Client: Which surface of the target does this binder cover?

Consultant: The target is the bacterial endoribonuclease YoeB. The binder, a 63-residue minibinder, lays two helices over a helical face that mixes hydrophobic and charged side chains, and pairs a strand with a neighbouring YoeB strand. All structures and outcomes here are computed predictions, with nothing measured.

Client: These are the sequences.

Target: MAAQSSLSGLHPRDAVFHPEFQEDLIFWVETDRKTALRAFRLIEEIVRDPYSGIGKPEPLRYLAPNTWSRRLTQEHRIVYLVSDDRIDFLQARYHY

Starting binder: MTKKERLKKILDILLTELEGLPGIIAFIDENGEIVNLNEIKEKYKGMSINELIDKYLEEKEKQ

A model of the two together, with the target as the first chain:
Amino acid sequence: MAAQSSLSGLHPRDAVFHPEFQEDLIFWVETDRKTALRAFRLIEEIVRDPYSGIGKPEPLRYLAPNTWSRRLTQEHRIVYLVSDDRIDFLQARYHY
Amino acid sequence: MTKKERLKKILDILLTELEGLPGIIAFIDENGEIVNLNEIKEKYKGMSINELIDKYLEEKEKQ
């Protein structure tokens, strides 16, 4: 018996990485391994629960609906878009 | 091999190693097309994320 078929809101979500996020992740891998490792950890946390967890999840309503951020460092955030079936990772540098 | 290809392999391996993620892992290319990365995980079986980063950086220096 598969443990699927949850009512309301509990769906496995795909992780989809947009070109800007890819470039930002390459930047961190090449320049700051600790930040890259934190980004990988945050990616897992976000896909598992986009609304709570480490890095102070925060909606960015002024930017677009269903757009959220997590703190990667003091100066940088991961910005992502939450859908029912997937998370779109948009950027991993800057953003205030 | 391009940086983008290596990075998506590293990312796929990391997310596969973390086992708790039931969905697929994909990149969007310049044309907006989704590239599924889940098949890459078998190539990097047994390597840690730090080992994969080291391997990536070594390959970059060779080229």
């Amino acid at each position: 018996m598969a443990a699927q078929s949850s009512l309301s809101g509990l769906h496995p979500r795909d992780a989809v990485f947009h070109p800007e996020f890819q470039e930002d992740l390459i930047f961190w891998v090449e320049t700051d391994r600790k930040t890259a490792l934190r980004a990988f950890r945050l990616i897992e946390e976000i896909v598992r629960d986009p609304y709570s967890g480490i890095g102070k999840p925060e909606p960015l309503r002024y930017l677009a609906p269903n757009t959220w951020s997590r703190r990667l460092t003091q100066e940088h955030r991961i910005v992502y878009l939450v859908s029912d079936d997937r998370i779109d990772f948009l950027q991993a540098r800057y953003h205030y | 091999m391009t940086k983008k290809e290596r990075l998506k392999k590293i990312l796929d391996i990391l997310l596969t190693e973390l086992e708790g993620l039931p969905g697929i892992i994909a990149f969007i290319d310049e044309n907006g097309e989704i590239v599924n990365l889940n098949e890459i995980k078998e190539k990097y079986k047994g390597m840690s994320i730090n080992e994969l980063i080291d391997k990536y950086l070594e390959e970059k220096e060779k080229q």

Each round mutates the parent, the best binder so far. What does Leu7Val do?

Consultant: It is expected to help greatly, and this design becomes the parent. In the binder's first helix, Leu7 rests against target Gln22 and Ile26, whereas valine only grazes them. Less contact does not itself explain the gain, but a shorter side chain may let the helix settle more comfortably.

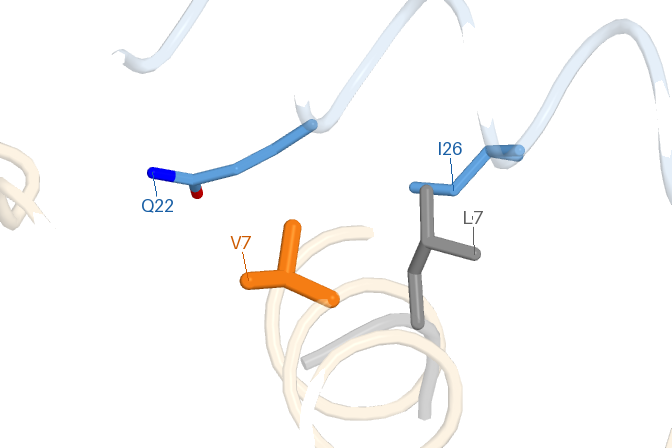
Leu7Val near target Gln22 and Ile26, with the old binder overlaid on the new pose, the old side chain gray, the new one orange and target residues blue. Only one of the repeated predictions is pictured each time, with dashes for its possible hydrogen bonds; the discussion ignores those that don't recur across predictions.

Client: What about Phe27Ile, in the binder's strand?

Consultant: It is predicted to bind worse, so the parent stays. Phenylalanine touches target Phe17 and Gln22, while isoleucine reaches only Gln22. Losing contact between two aromatic rings may be the cost.

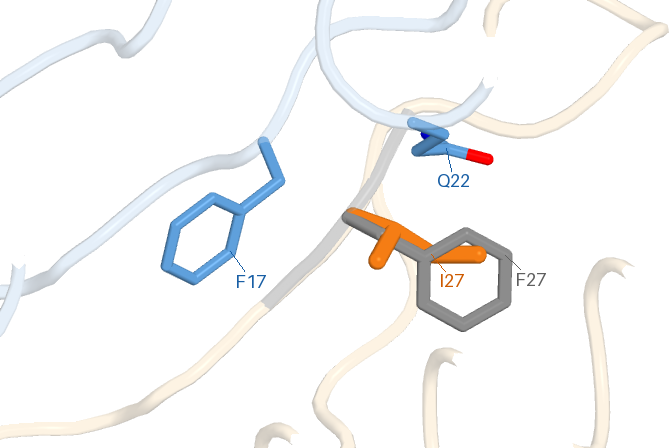
Phe27Ile beside target Phe17 and Gln22.

Client: And Leu14Tyr, in the first helix?

Consultant: That is expected to hurt badly. Leucine sits among target Phe17, Leu25, Phe40 and Ile43, and tyrosine keeps only the two phenylalanines. Its large ring and polar hydroxyl probably fit this hydrophobic patch poorly.

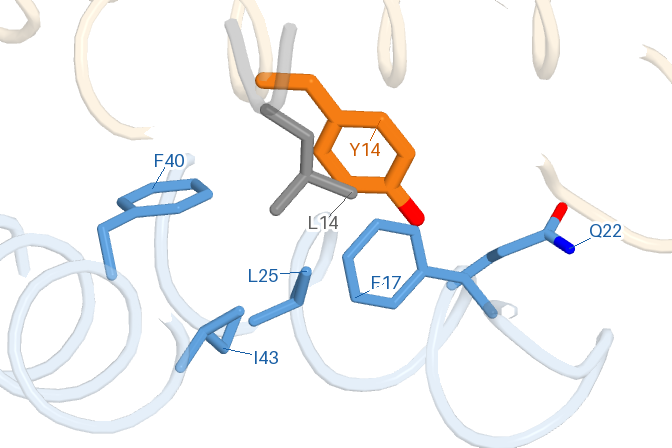
Leu14Tyr among target Phe17, Leu25, Phe40 and Ile43.

Client: How does Ile10Met fare, one turn earlier?

Consultant: Predicted binding is worse. Both side chains meet target Leu25, Ile26 and Val29, so the contacts offer no clear explanation. Flexible methionine may cost more to hold in place.

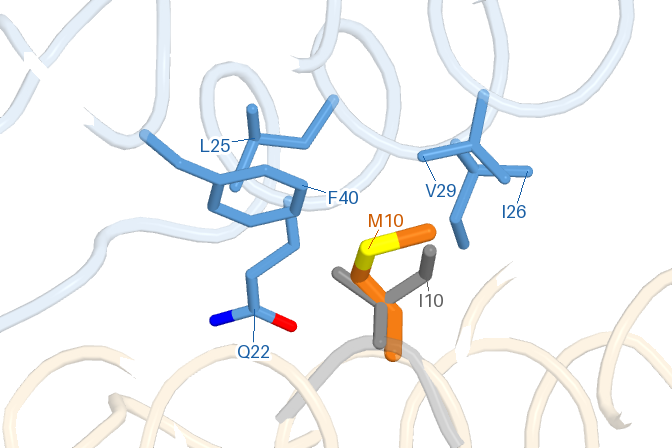
Ile10Met near target Leu25, Ile26 and Val29.

Client: What happens with Leu57Ile, in the second helix?

Consultant: It is expected to make little difference and is not carried forward. Leucine merely brushes target Val29, Glu30 and Arg33, and isoleucine brushes the first two. There seems to be little at stake in this swap.

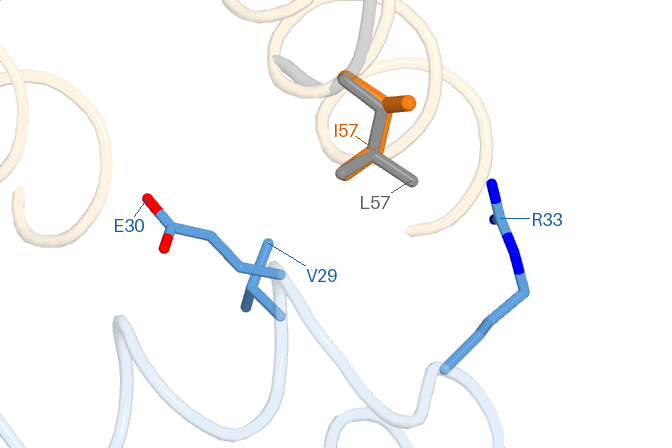
Leu57Ile near target Val29, Glu30 and Arg33.

Client: What about Ile10Leu?

Consultant: This design is predicted to bind better and becomes the parent, with Val7 retained. The side chain keeps target Leu25 but trades Ile26 and Val29 for Gln22 and Phe40. Leucine branches farther from the backbone and generally suits helices, which may improve the fit. Among other shifts, binder Glu30 replaces binder Ile28 against target Pro19.

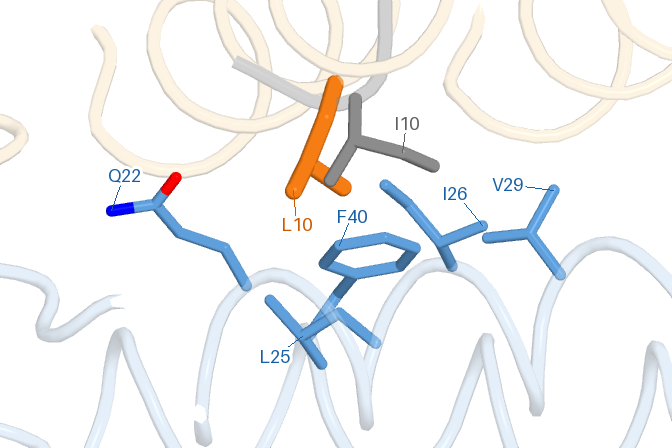
Ile10Leu among target Gln22, Leu25, Ile26, Val29 and Phe40.

Client: How does Arg6Trp do, early in the first helix?

Consultant: It is expected to hurt considerably. Arginine lies against target Ile26 and forms a salt bridge with target Glu30. Tryptophan has no charge to offer that acid and makes no lasting contact with the target, which likely explains the drop.

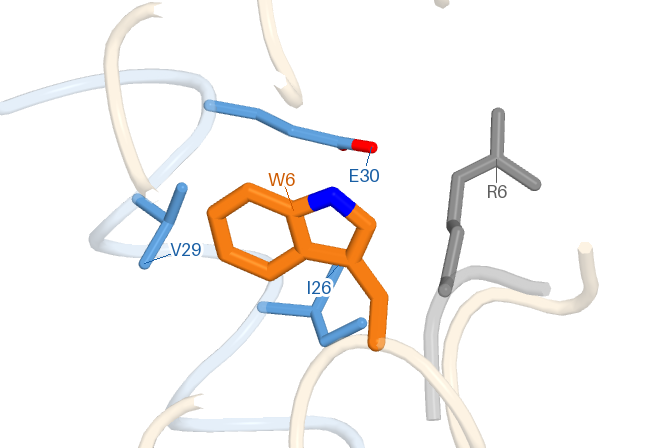
Arg6Trp near target Ile26, Val29 and Glu30.

Client: And Ile25Trp, in the binder's strand?

Consultant: It is predicted to bind much worse. Isoleucine touches target Phe17, and tryptophan adds Ala15 and Ile43. However, the first helix's contacts rearrange: binder Leu10 and Glu17 lose target Phe40, and binder Leu14 loses target Leu25. Although other contacts form, the bulky ring may disturb the packing around it.

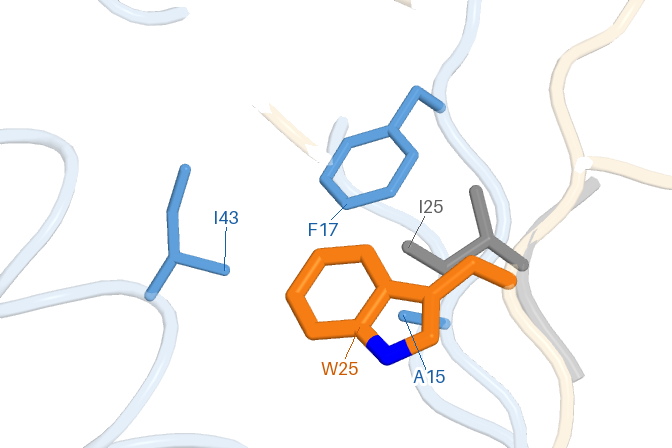
Ile25Trp beside target Ala15, Phe17 and Ile43.

Client: What does Ile13Ser do?

Consultant: That mutation is expected to hurt a great deal. Isoleucine, in the first helix, leans on target Phe40, while small, polar serine holds no steady contact. Binder Leu10 also loses Phe40, suggesting that this ring needs hydrophobic cover.

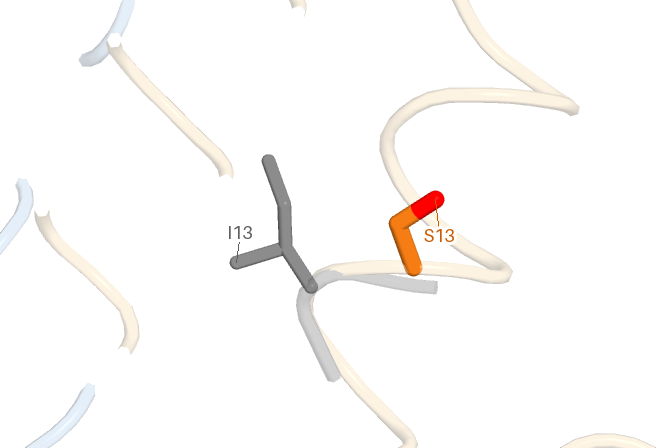
Ile13Ser, with the old binder overlaid on the new pose.

Client: What about Glu30Gln, in the loop after the binder's strand?

Consultant: Predicted binding is far worse. Glutamate sits against target Pro19, which glutamine only skims. The mutation also removes a negative charge, but the small contact change does not account for so large an effect.

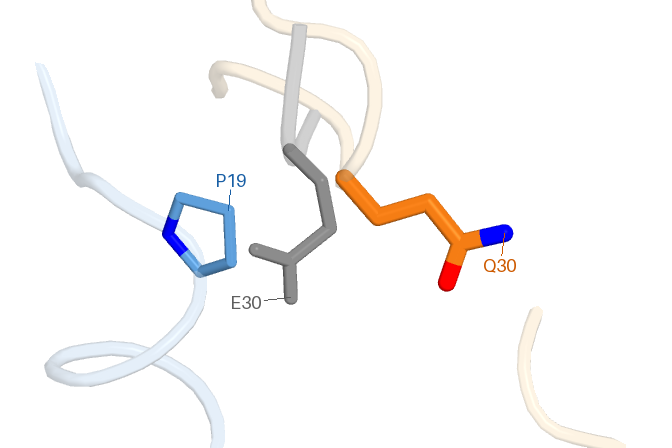
Binder Glu30Gln beside target Pro19.

Client: And Phe27Thr?

Consultant: It is expected to hurt severely. Like isoleucine at this position, threonine keeps target Gln22 and loses Phe17. It is also smaller and more polar, and the disturbance seems to spread, since binder Leu14 loses target Ile43 and binder Glu30 loses target Pro19.

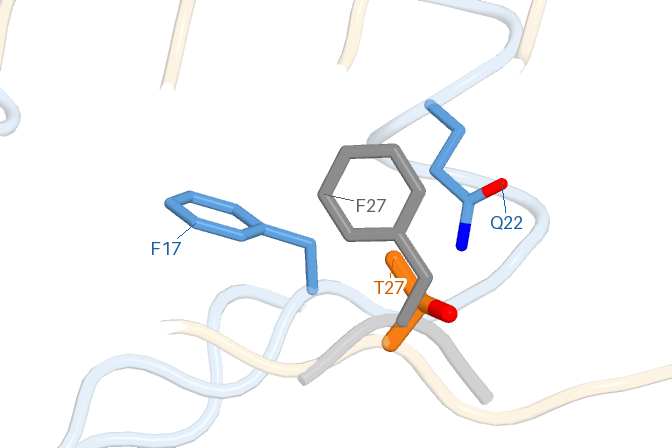
Phe27Thr beside target Phe17 and Gln22.

Client: How does the round with Arg6Lys turn out?

Consultant: It is expected to help, so Lys6 joins Val7 and Leu10 in the parent. Lysine preserves both the contact with target Ile26 and the salt bridge to target Glu30. Taken with the tryptophan result, this suggests that positive charge is useful here, though the contacts do not show why lysine beats arginine.

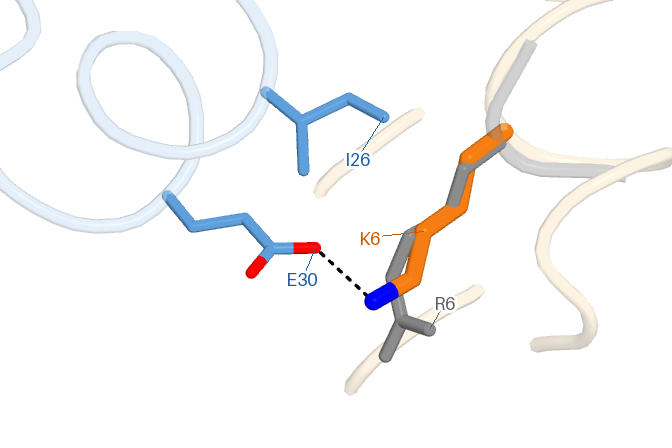
Arg6Lys beside target Ile26 and Glu30.

Client: What about Glu17Ile, in the first helix?

Consultant: It is predicted to bind much worse. Glutamate touches target Phe40 and Glu44, despite sharing the latter's charge. Isoleucine keeps Phe40 and exchanges Glu44 for Ile43, while binder Leu18 loses target Ile43 and binder Leu21 loses target Arg48. That reshuffling may outweigh any relief from charge repulsion.

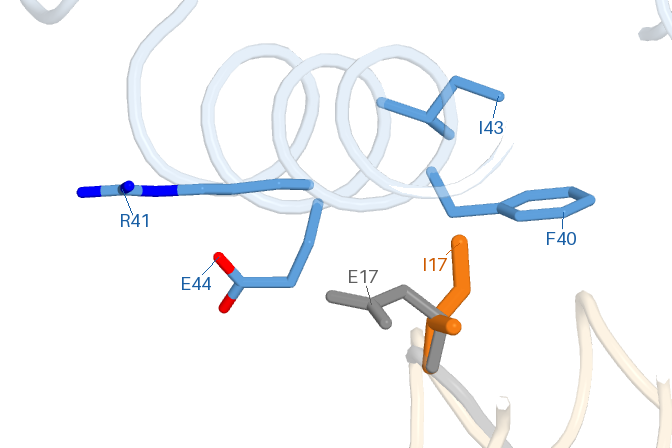
Glu17Ile near target Phe40, Arg41, Ile43 and Glu44.

Client: And Leu10Ile, which restores the starting residue?

Consultant: It is expected to hurt, so Leu10 stays. In this parent, leucine meets target Gln22, Leu25 and Ile26, and isoleucine swaps Gln22 for Val29. Of the three residues tried here, only leucine rests on Gln22, which may be its advantage.

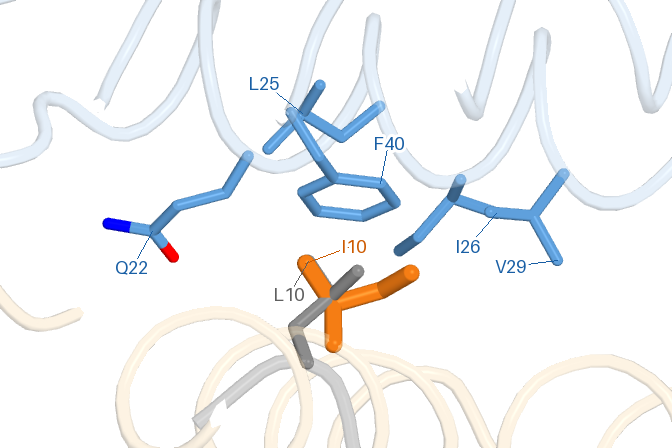
Leu10Ile among target Gln22, Leu25, Ile26 and Val29.

Client: What does Leu18Ala do, late in the first helix?

Consultant: The prediction is for much worse binding. Leucine reaches target Ile43 and Glu44, whereas alanine's single methyl group holds neither. Binder Leu14 loses Ile43 too, probably leaving that hydrophobic side chain poorly covered.

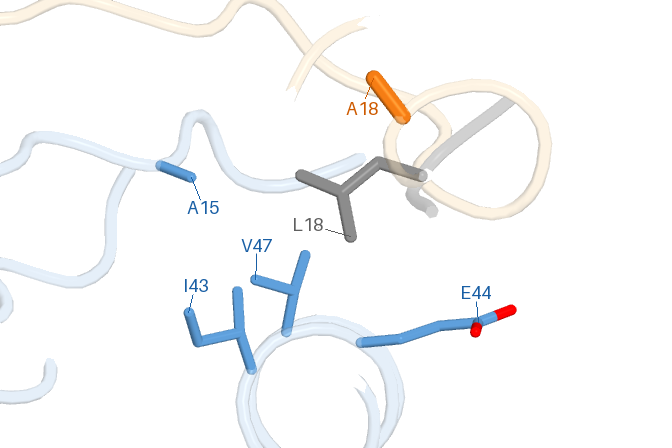
Leu18Ala near target Ile43, Glu44 and Val47.

Client: How about Leu21Glu, in the loop before the strand?

Consultant: It is expected to hurt greatly. Leucine lies against target Val47 and Arg48. Glutamate gains a salt bridge to Arg48, but gives up Val47 and brings its negative charge close to target Glu44. The new pairing apparently cannot repay those costs.

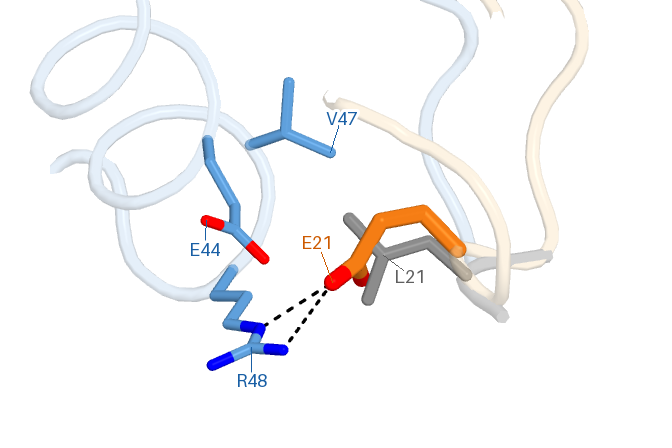
Leu21Glu beside target Glu44, Val47 and Arg48.

Client: And Leu14Phe?

Consultant: It is predicted to bind far worse. In the current parent, leucine contacts target Phe17, Phe40 and Ile43. Phenylalanine keeps both rings but meets Leu25 in place of Ile43. Since it has no hydroxyl, tyrosine's problem was probably more than polarity.

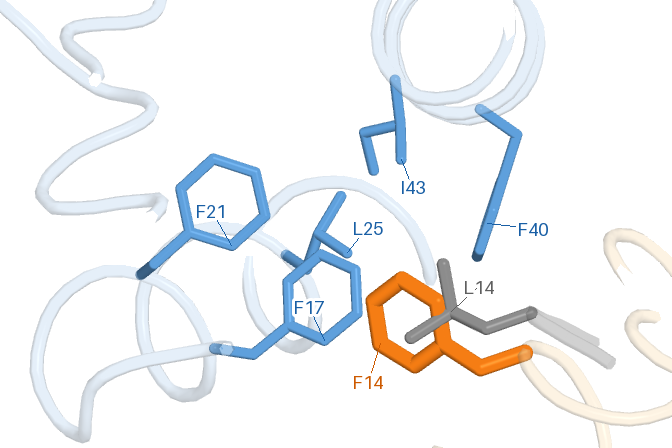
Leu14Phe among target Phe17, Leu25, Phe40 and Ile43.

Client: What happens with Phe27Trp?

Consultant: It is expected to hurt substantially. Tryptophan retains target Phe17 and Gln22, so the contacts leave this unexplained. With smaller and larger replacements both faring poorly, the site may need phenylalanine's particular size and shape.

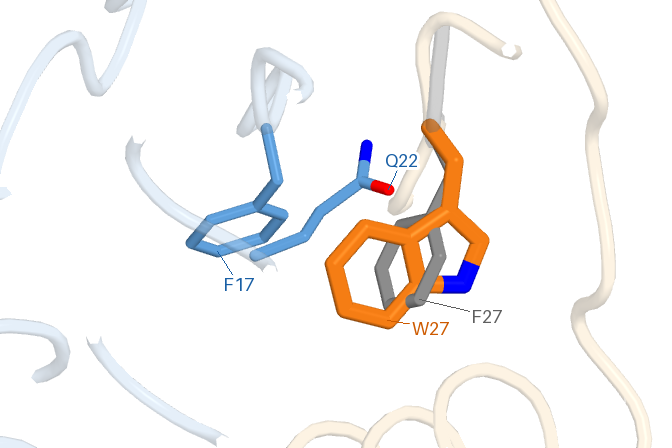
Phe27Trp beside target Phe17 and Gln22.

Client: What about Leu14Met?

Consultant: Predicted binding is much worse, and the parent stays. Methionine keeps target Phe17 and Phe40 and picks up Leu25, but loses Ile43. Tyrosine and phenylalanine lose Ile43 as well, so leucine's ability to touch it alongside both rings is plausibly what matters.

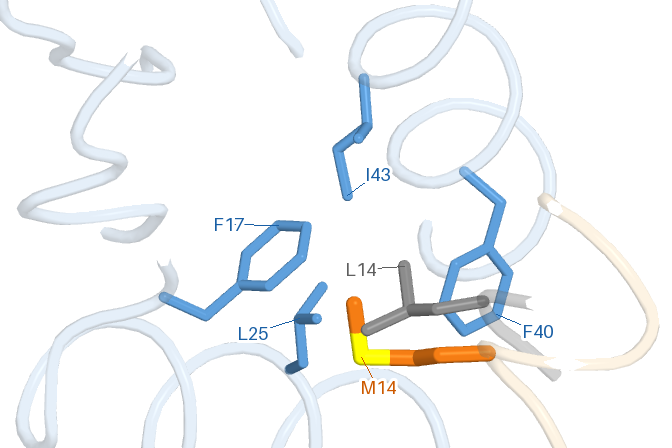
Leu14Met among target Phe17, Leu25, Phe40 and Ile43.

Client: Which design is best overall?

Consultant: The one carrying Arg6Lys + Leu7Val + Ile10Leu. It is predicted to bind far better than the starting binder, and its interface is modelled with confidence.

Final binder: MTKKEKVKKLLDILLTELEGLPGIIAFIDENGEIVNLNEIKEKYKGMSINELIDKYLEEKEKQ

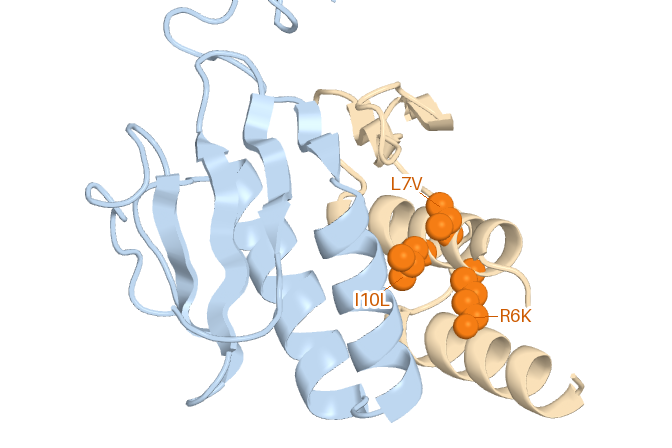
The whole final complex, with the target pale blue, the binder pale orange and the side chains that differ from the start as orange spheres.

Client: So what does this target want from a binder?

Consultant: The predictions favor closely fitted hydrophobic side chains along the binder's first helix: Leu10 against target Gln22 and Leu25, Ile13 on target Phe40, and Leu14 and Leu18 around target Ile43. They prefer valine to leucine at binder position 7, and lysine at position 6, opposite target Glu30. They also favor keeping binder Leu21 on target Val47, binder Ile25 and Phe27 on target Phe17, and the binder's glutamates at 17 and 30.

In the model, binder Ile24, Ala26 and Ile28 make backbone hydrogen bonds to the target's strand, while binder Asn50 and Asp54 engage target Arg33, and binder Tyr56 hydrogen-bonds to target Glu30. No round tests those positions.

The predictions argue against extra bulk at binder positions 14, 25 and 27, smaller side chains at 13, 18 and 27, an acid at 21, and losing the positive charge at 6. Shape appears to count for more than added contact, since even a hydrophobic replacement of similar size is expected to hurt at position 14.